Substitutions in an antibody Fv designed against UPF0235 protein AUJ70_05155

This site on the bacterial UPF0235 protein AUJ70_05155 sets hydrophobic side chains, exposed backbone and several lysines close together, where a helix runs into a loop beside some strands. A binder must cover the nonpolar surface without leaving the neighboring polar groups stripped of water and unpaired.

Target sequence: MRIEIKVITKAKKEDVRKVSENSYRIKVAMPPEKGRANKRVVELLSEKFGVKKQNIRIISGETSSRKILEIGAWMI

Starting antibody Fv: VH: QVQLVQSGAEVKKPGASVKVSCKAFGYTFTDFIIHWVRQAPGQGLEWVGWINIKLGLKNYAQKFQGRVTMTRDTSISTAYMELSRLRSDDTAVYYCARLEELSPDEFLLLYWGQGTMVTVSS VL: DIQMTQSPSSVSASVGDRVTIACRASQSIDNSLNWYQQRPGKAPQLLIYAASTLQSGVPSRFSGSGSGTDFTLTINSLQPEDFATYYCQQDVNIFYTFGGGTKLEIK

Structure prediction before any mutation:
């Protein structure tokens, strides 16, 4: 399944909030540089969705605050 | 103690719908994901899907897409699975189970409800 | 979907025997393979996860092995309480699938 997210970096408190049916706002404490925010986004979503990190892939917007992620269908 | 208590047995006719409940005790209901698994008489386990209680995110097995709806009512700590357009081969025991993170990145079905028998017969 | 094939579908054994149950995935699932035990009339119970990690409270006579597509559950020195059906289950992706089960019967 695919979701759209908006990522807010350098947040004081980490959070995952549903904005609409397949859209989320995600706050991470990590800075955006060197893929740190992206790594933390995947970790938070893994916890909230109860799925392994390998099943969460950024398919659009790797360097953007607005991203599309694929959850599921990812093969080893 | 974590406990999941399911609604009682149901008898339905083909074409009807059934809604099975799963009431949670002994933990913060909104912090977890509930899976549903069914088992036809004398058959193996078949995964139906899951619902994230806090976020309302759902994931269904392909064969149940369009017929299953998973919901919850957080005010009474209860998860639901509704199956529509029932057929005789939907006759099964339906289980709810709480997903557990037993170690980093390992998510397992540890706590199960007692099961709800749904019989679909004409 | 990833198909999980268990063999044998049933096995008859005596107390004290060593029993091996096989599970094969239709494609590589690395070590994302779990084993459940189901006693008659009861909900399933987790035995083993990540192919070989025993769940807390599971007797050491149970062991799991394998990686990729071929996995085994082994029960050393079968006990009367081990009369049950055993299911493998993959969680490599978000669409869980179970094997067909192996019913263990005591002679």
């Amino acid at each position: 399944m695919r979701i759209e997210i908006k990522v807010i970096t350098k947040a004081k408190k980490e959070d995952v909030r549903k904005v609409s049916e397949n859209s989320y706002r995600i706050k991470v404490a990590m800075p955006p540089e060197k893929g740190r925010a992206n790594k933390r986004v995947v970790e938070l979503l893994s916890e909230k969705f109860g799925v392994k990190k390998q099943n969460i892939r950024i398919i659009s917007g790797e360097t953007s605050s607005r991203k599309i992620l694929e959850i599921g269908a990812w093969m080893i | 103690q974590v406990q999941l208590v399911q609604s009682g047995a149901e008898v339905k006719k083909p074409g009807a719908s059934v809604k099975v409940s799963c009431k949670a005790f002994g933990y913060t209901f909104t912090d977890f994901i509930i899976h549903w698994v069914r088992q036809a008489p004398g058959q193996g386990l078949e995964w139906v899907g899951w619902i994230n209680i806090k976020l309302g995110l759902k994931n269904y097995a392909q064969k149940f897409q369009g017929r299953v709806t998973m919901t919850r009512d957080t005010s009474i700590s209860t998860a639901y699975m509704e199956l529509s357009r029932l057929r005789s081969d939907d006759t099964a025991v339906y289980y709810c189970a709480r997903l557990e993170e037993l170690s980093p990145d390992e998510f397992l079905l540890l706590y199960w409800g007692q099961g709800t028998m749904v019989t679909v017969s004409s | 979907d990833i198909q999980m094939t268990q063999s044998p579908s049933s096995v008859s054994a005596s107390v004290g025997d060593r029993v091996t149950i096989a599970c094969r995935a239709s494609q590589s699932i690395d070590n994302s393979l779990n084993w459940y035990q189901q006693r008659p009339g009861k909900a399933p119970q987790l035995l083993i996860y990540a192919a070989s990690t025993l769940q807390s409270g599971v007797p050491s006579r149970f062991s799991g092995s394998g990686s990729g597509t071929d996995f085994t559950l082994t029960i050393n020195s079968l006990q009367p309480e081990d009369f049950a059906t055993y299911y493998c289950q993959q969680d490599v992706n978000i669409f869980y699938t179970f094997g067909g089960g192996t019913k263990l019967e005591i002679k």

All structures and binding outcomes here are computed, not measured. Numbering is sequential along each chain and follows no antibody convention. Antibody residues are labelled heavy or light, and unlabelled residues belong to the target. Each mutant is made from and compared with the reference, the best design so far, initially the starting Fv.

The first mutant carries heavy Phe107→Thr in CDR-H3, replacing a ring that lies against target Gly50 and Val51. Computed binding goes down sharply, and no reliable complex is predicted. Threonine is probably too small and polar to cover the backbone left exposed at the glycine.

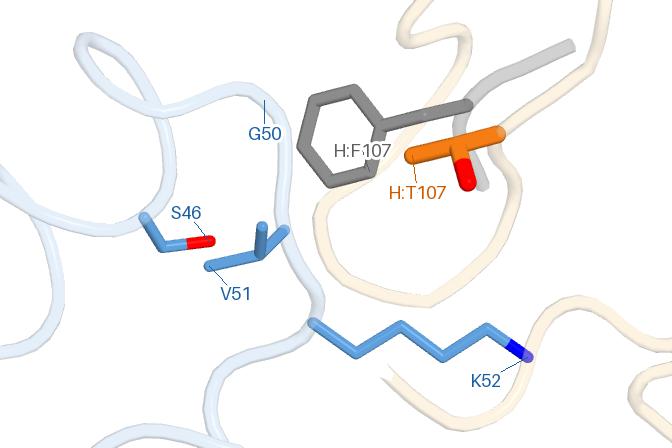
Heavy Phe107→Thr overlaid on the reference pose, with the old side chain gray, the new one orange, and target Ser46, Gly50, Val51 and Lys52 blue. These views use one predicted model apiece and draw its polar contacts as dashes; the description keeps to bonds found in a majority of the models.

Light Ser28→Ile alters a CDR-L1 residue with no consistent target contact. Computed binding is essentially unchanged, and serine stays. The isoleucine forms a backbone hydrogen bond to Trp74, with no evident benefit.

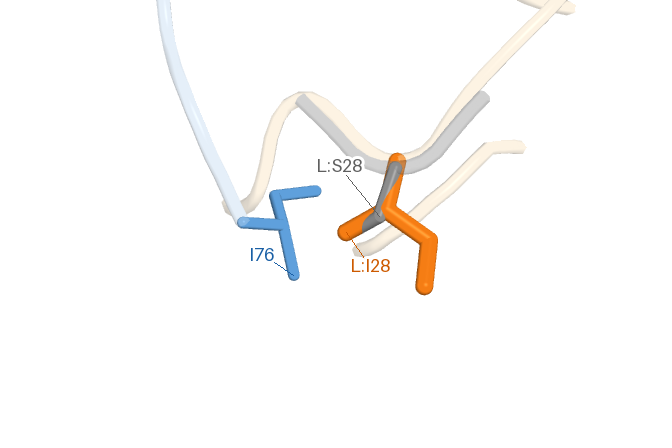
Light Ser28→Ile with target Ile76.

Light Ile94→Ser replaces a CDR-L3 side chain nestled among Val51, Asn55, Ile71 and Gly72. Computed binding falls steeply, leaving the binding mode uncertain. A short hydroxyl side chain presumably cannot fill this largely nonpolar patch.

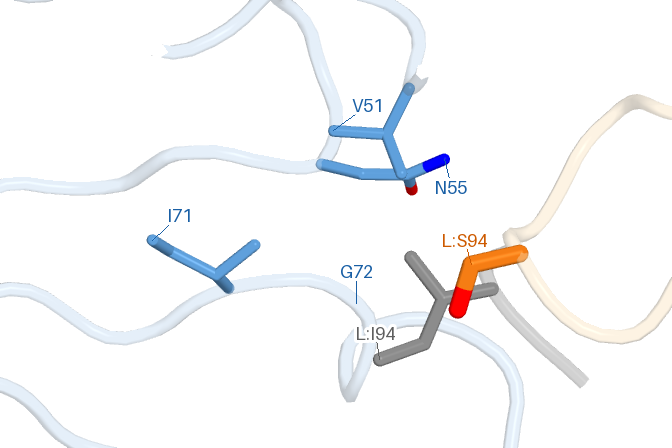
Light Ile94→Ser with target Val51, Asn55, Ile71 and Gly72.

The next mutant combines heavy Glu106→Asp, heavy Phe107→Tyr and light Ile94→Val. The original residues respectively form a salt bridge with Lys52, cover Gly50 and Val51, and fill the patch beside Ile71. Computed binding goes far down, with no dependable pose. Shortening the acid or the isoleucine may put its partners out of reach, but the three effects are not separated.

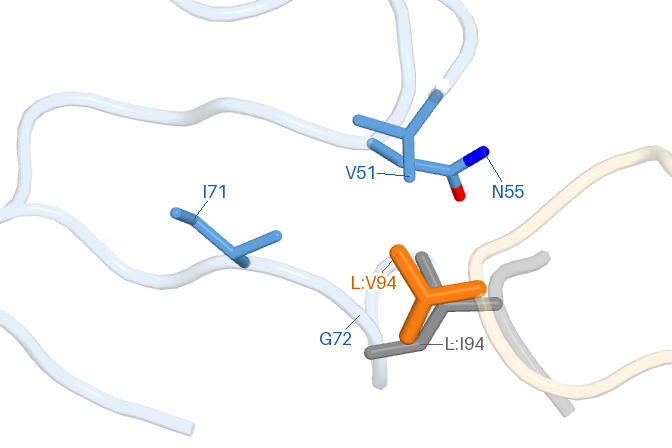
Light Ile94→Val overlaid on the reference pose, with target Val51, Asn55, Ile71 and Gly72.

Heavy Asn52→Gly comes with light Ile29→Trp and light Ser32→Gln. The CDR-H2 asparagine hydrogen-bonds to the Lys48 backbone and the serine to Lys52, while the isoleucine has no stable contact. There is a large drop in computed binding, and the Fv cannot be placed with confidence. Lost hydrogen bonds or added bulk in CDR-L1 could be responsible.

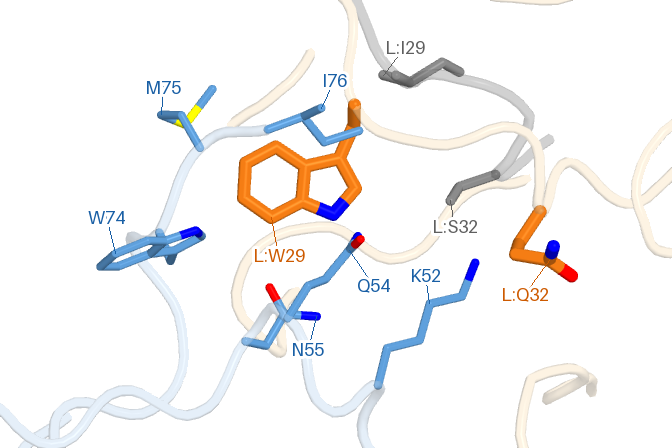
Light Ile29→Trp and Ser32→Gln overlaid on the reference pose, with target Lys52, Gln54, Asn55, Trp74, Met75 and Ile76.

Heavy Asn52→Tyr changes only the partner of the Lys48 backbone. Computed binding goes down greatly, and no convincing complex emerges. The long phenol probably cannot reproduce the compact amide's hydrogen bond at the helix end.

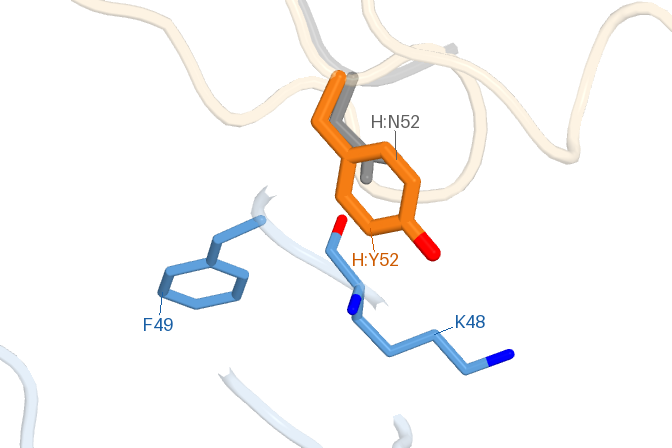
Heavy Asn52→Tyr overlaid on the reference pose, with target Lys48 and Phe49.

Heavy Leu57→Phe, light Asn93→Tyr and light Ile94→Tyr introduce three rings. The leucine rests on Met1 and Phe49, the asparagine grazes Asn55 and Trp74, and the isoleucine occupies the patch between Val51 and Ile71. Computed binding drops sharply, without a settled pose. Crowding is plausible, though it cannot be assigned to any one ring.

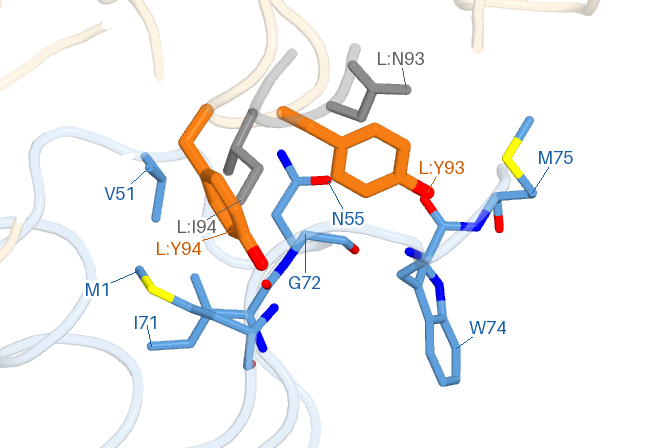
Light Ile94→Tyr and Asn93→Tyr overlaid on the reference pose, with target Met1, Val51, Asn55, Ile71, Gly72, Trp74 and Met75.

Heavy Asn52→Trp puts an indole in place of the amide bonded to the Lys48 backbone. Computed binding falls far below the reference, and the pose is unreliable. As with tyrosine, a large ring seems unable to stand in for a short polar contact.

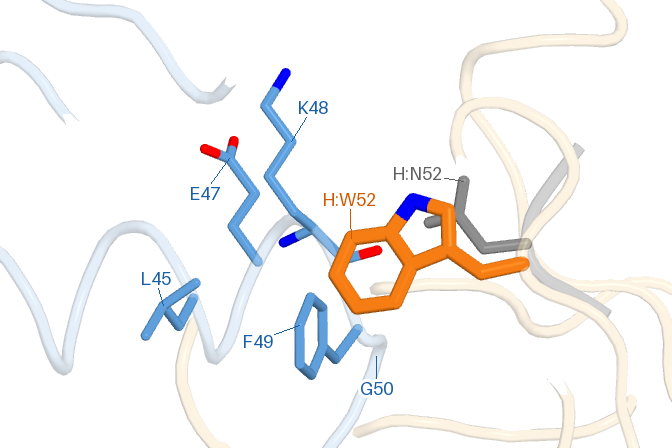
Heavy Asn52→Trp overlaid on the reference pose, with target Leu45, Glu47, Lys48, Phe49 and Gly50.

Light Asp30→Trp replaces a CDR-L1 acid that has no persistent target partner. Computed binding goes down steeply, with no trustworthy complex. The contacts do not explain this, although lost negative charge or a disturbed loop might.

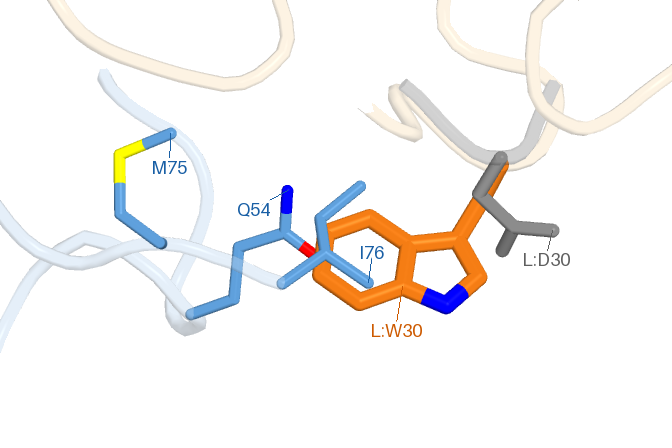
Light Asp30→Trp overlaid on the reference pose, with target Gln54, Met75 and Ile76.

Heavy Leu55→Gly, Asp105→Gly and Glu106→Asn are made together. The leucine touches Tyr24 and Phe49 and has a backbone hydrogen bond to Lys18. The aspartate lies along Lys52 and Lys53, bonding to Ser46 and the Lys53 backbone, and the glutamate pairs with Lys52. Computed binding is greatly reduced, and the docking becomes uncertain. Removing nonpolar packing and two charges that face lysines probably costs too much at once.

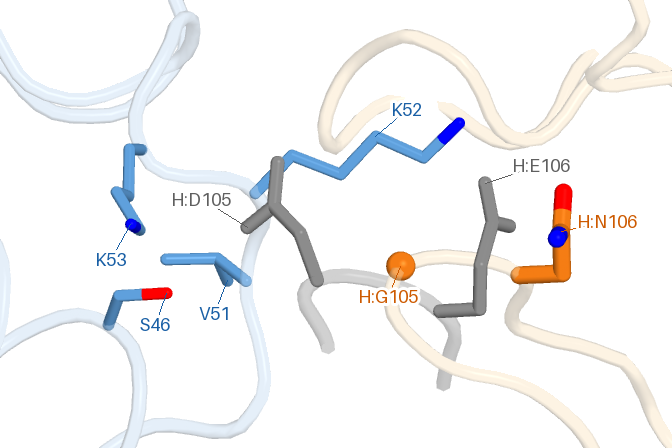
Heavy Asp105→Gly and Glu106→Asn with target Ser46, Val51, Lys52 and Lys53.

Heavy Leu55→Phe changes that same CDR-H2 leucine, which sits against Tyr24 and Phe49. Computed binding goes up sharply, and this mutant becomes the reference. Phenylalanine keeps those contacts and the backbone bond to Lys18 while adding packing against Val16 and Lys18. Elsewhere, heavy Phe107 now reaches Lys52. The broader ring likely fills a hydrophobic surface, including the lysine's hydrocarbon stem, that leucine only partly covers.

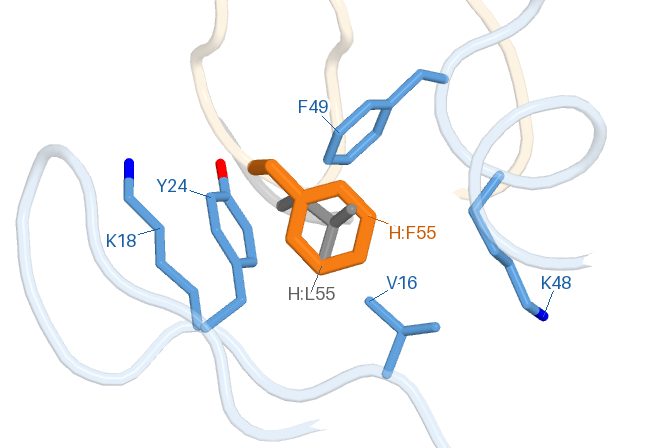
Heavy Leu55→Phe with target Val16, Lys18, Tyr24, Lys48 and Phe49.

Heavy Leu99→Ile is joined by light Ser28→Asp and light Val92→Ile. The leucine covers Gly50, the serine has no regular partner, and the valine makes backbone hydrogen bonds to Gln54 and Asn55. Computed binding goes far down. Heavy Ile99 only brushes Gly50, light Asp28 finds no steady partner, and heavy Phe55 loses its packing on Lys18 while meeting Lys48. Light Ile92 keeps the backbone bonds and adds Trp74, and heavy Trp50 gains Val51. Looser packing at Gly50 and Lys18 may outweigh these additions, though no substitution is isolated.

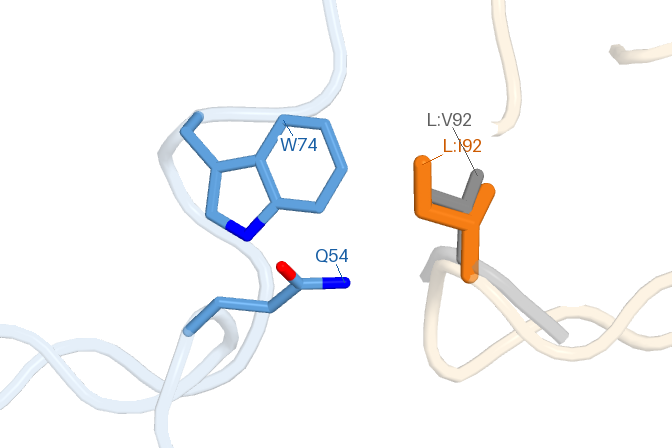
Light Val92→Ile with target Gln54 and Trp74.

Heavy Leu99→His, light Ser32→His and light Val92→His replace, in turn, the cover on Gly50, a hydrogen-bond partner of Lys52, and the residue bonded to Gln54 and Asn55. The fall in computed binding is large, and no clear pose remains. Imidazoles may fit poorly over the glycine or crowd the lysine.

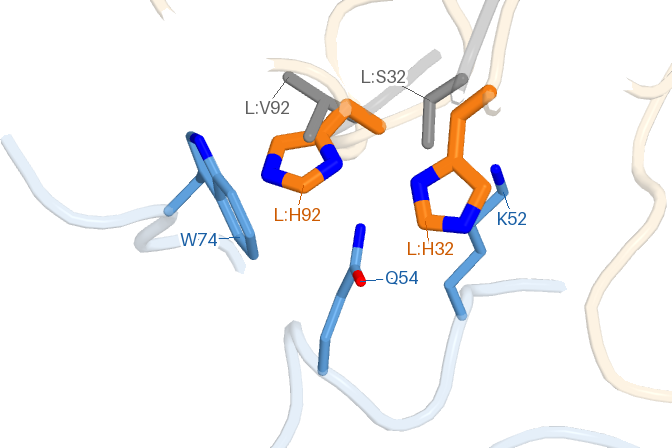
Light Val92→His and Ser32→His overlaid on the reference pose, with target Lys52, Gln54 and Trp74.

Another mutant carries heavy Lys54→Glu, heavy Pro104→Asp and light Val92→Phe. Neither heavy residue holds a steady contact in the reference, although the lysine lies near Lys48 in the starting Fv; the valine has its backbone bonds to Gln54 and Asn55. Computed binding goes up, and all three substitutions enter the reference. Heavy Glu54 forms a salt bridge with Lys48, and heavy Asp104 forms one with Lys53. Light Phe92 retains the backbone bonds and leans on Gln54, while heavy Phe55 gains Lys48. Better charge pairing is a likely reason, but the gain belongs to the set.

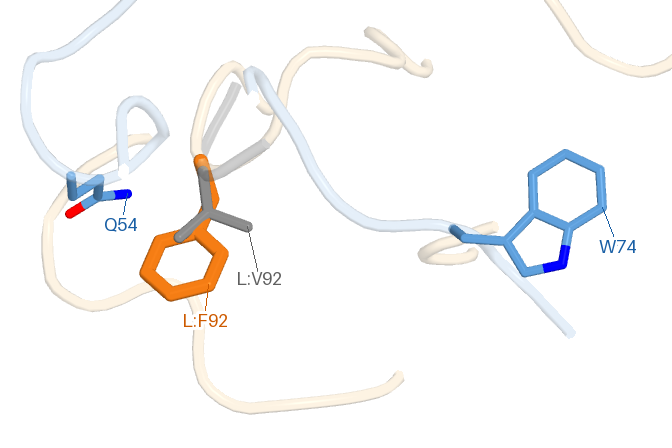
Light Val92→Phe with target Gln54 and Trp74.

Heavy Ile33→Asn and heavy Glu101→Gln accompany the reversion light Phe92→Val. The CDR-H1 isoleucine touches Phe49, the glutamate sits near the like-charged Glu47, and the ring rests on Gln54. Computed binding rises, making this mutant the reference. Heavy Asn33 hydrogen-bonds to the Phe49 backbone, heavy Gln101 just skims Glu47, and heavy Trp50 picks up Val51. Light Val92 keeps its backbone bonds and packs against Trp74. The new hydrogen bond and reduced repulsion may both help, and the ring at light 92 is evidently dispensable in this combination.

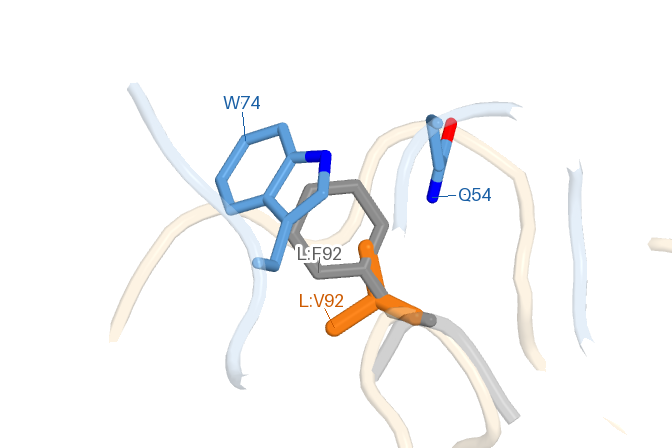
Light Phe92→Val with target Gln54 and Trp74.

Heavy Asn52→Ser, heavy Phe107→Leu and light Asn93→Gln change residues that respectively bond to the Lys48 backbone, cover Gly50 through Lys52, and now rest on Ala73 and Trp74. Computed binding goes down by a wide margin. Heavy Ser52 has no lasting contact, heavy Leu107 keeps Val51 and Lys52 but misses Gly50, and light Gln93 merely grazes Asn55. Heavy Phe55 also loses its packing on Lys18, and heavy Asp104 and Asp105 rearrange their contacts along Lys52 and Lys53. Several losses of fit probably add up.

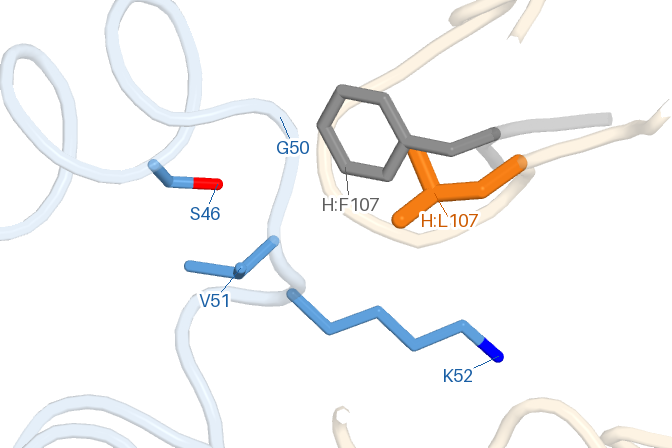
Heavy Phe107→Leu with target Ser46, Gly50, Val51 and Lys52.

Heavy Phe107→Tyr adds a hydroxyl to the ring over Gly50, Val51 and Lys52. Computed binding stays about level, and the reference keeps phenylalanine. Tyrosine preserves the packing and hydrogen-bonds to the Ser46 side chain and backbone, but heavy Asp105 loses a salt bridge it makes with Lys53 in the reference. These effects may cancel. The result hints that heavy Glu106→Asp or light Ile94→Val causes the loss in the earlier mutant containing this tyrosine, although the backgrounds differ.

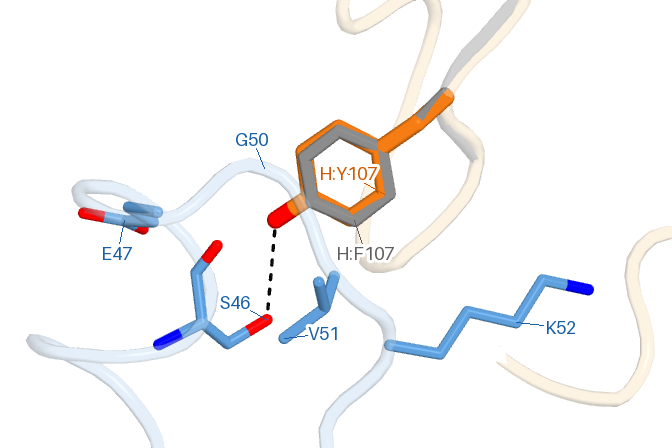
Heavy Phe107→Tyr with target Ser46, Glu47, Gly50, Val51 and Lys52.

Heavy Phe107→Glu exchanges the same ring over Gly50 through Lys52 for an acid. Computed binding plunges, and no reliable pose is found. Despite the nearby lysine, this position appears to need a flat ring, and burying a carboxylate here is probably costly.

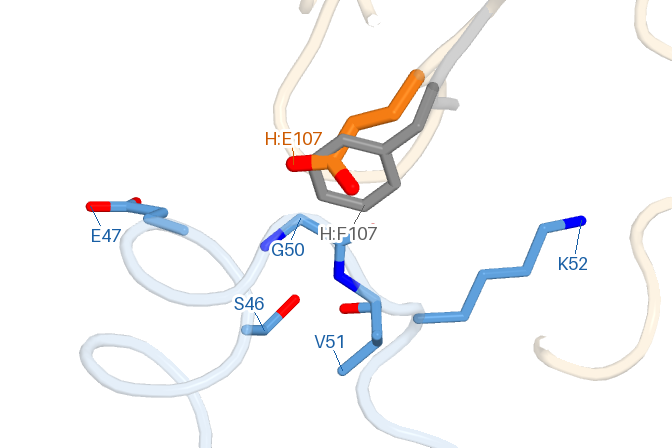
Heavy Phe107→Glu overlaid on the reference pose, with target Ser46, Glu47, Gly50, Val51 and Lys52.

The best design overall carries heavy Ile33→Asn, Lys54→Glu, Leu55→Phe, Glu101→Gln and Pro104→Asp, with the light chain as it began. Its computed binding is far above that of the starting Fv, and its interface is predicted with confidence.

Final sequence: VH: QVQLVQSGAEVKKPGASVKVSCKAFGYTFTDFNIHWVRQAPGQGLEWVGWINIEFGLKNYAQKFQGRVTMTRDTSISTAYMELSRLRSDDTAVYYCARLEQLSDDEFLLLYWGQGTMVTVSS VL: DIQMTQSPSSVSASVGDRVTIACRASQSIDNSLNWYQQRPGKAPQLLIYAASTLQSGVPSRFSGSGSGTDFTLTINSLQPEDFATYYCQQDVNIFYTFGGGTKLEIK

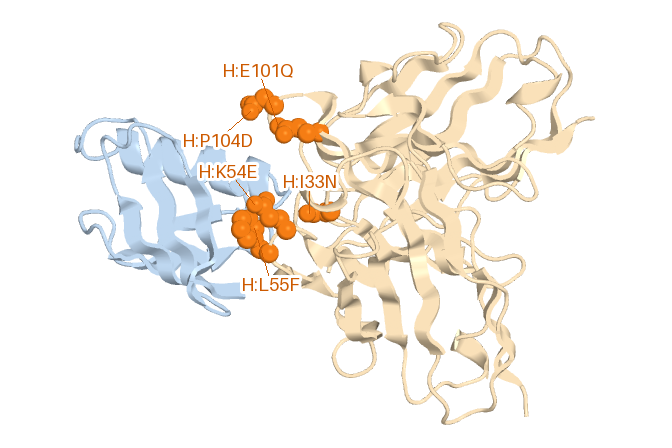
The final complex, with the target pale blue, the Fv pale orange, and side chains that differ from the start as orange spheres.

The predictions favor a binder with well-fitted hydrophobic anchors: phenylalanine at heavy 55 against Val16, Lys18, Tyr24 and Phe49, phenylalanine or tyrosine at heavy 107 across Gly50 through Lys52, and isoleucine at light 94 beside Val51 and Ile71. Single substitutions support each of these, as they do asparagine at heavy 52 for the Lys48 backbone. Leucines at heavy 57 and 99 complete the packing, though they are varied only in combinations.

Around these anchors, and also on evidence from combinations, the predictions favor acids facing the lysines: heavy Glu54 for Lys48, heavy Asp104 and Asp105 for Lys53, and heavy Glu106 for Lys52, which light Asp91 and Ser32 also hold. The preferred design offers heavy Asn33 to the Phe49 backbone and a neutral heavy Gln101 to Glu47, and keeps the backbone bonds of light 92. The predictions disfavor threonine or glutamate at heavy 107, serine at light 94, and large rings at heavy 52 or light 30. Extra contact at Trp74 does not by itself raise computed binding.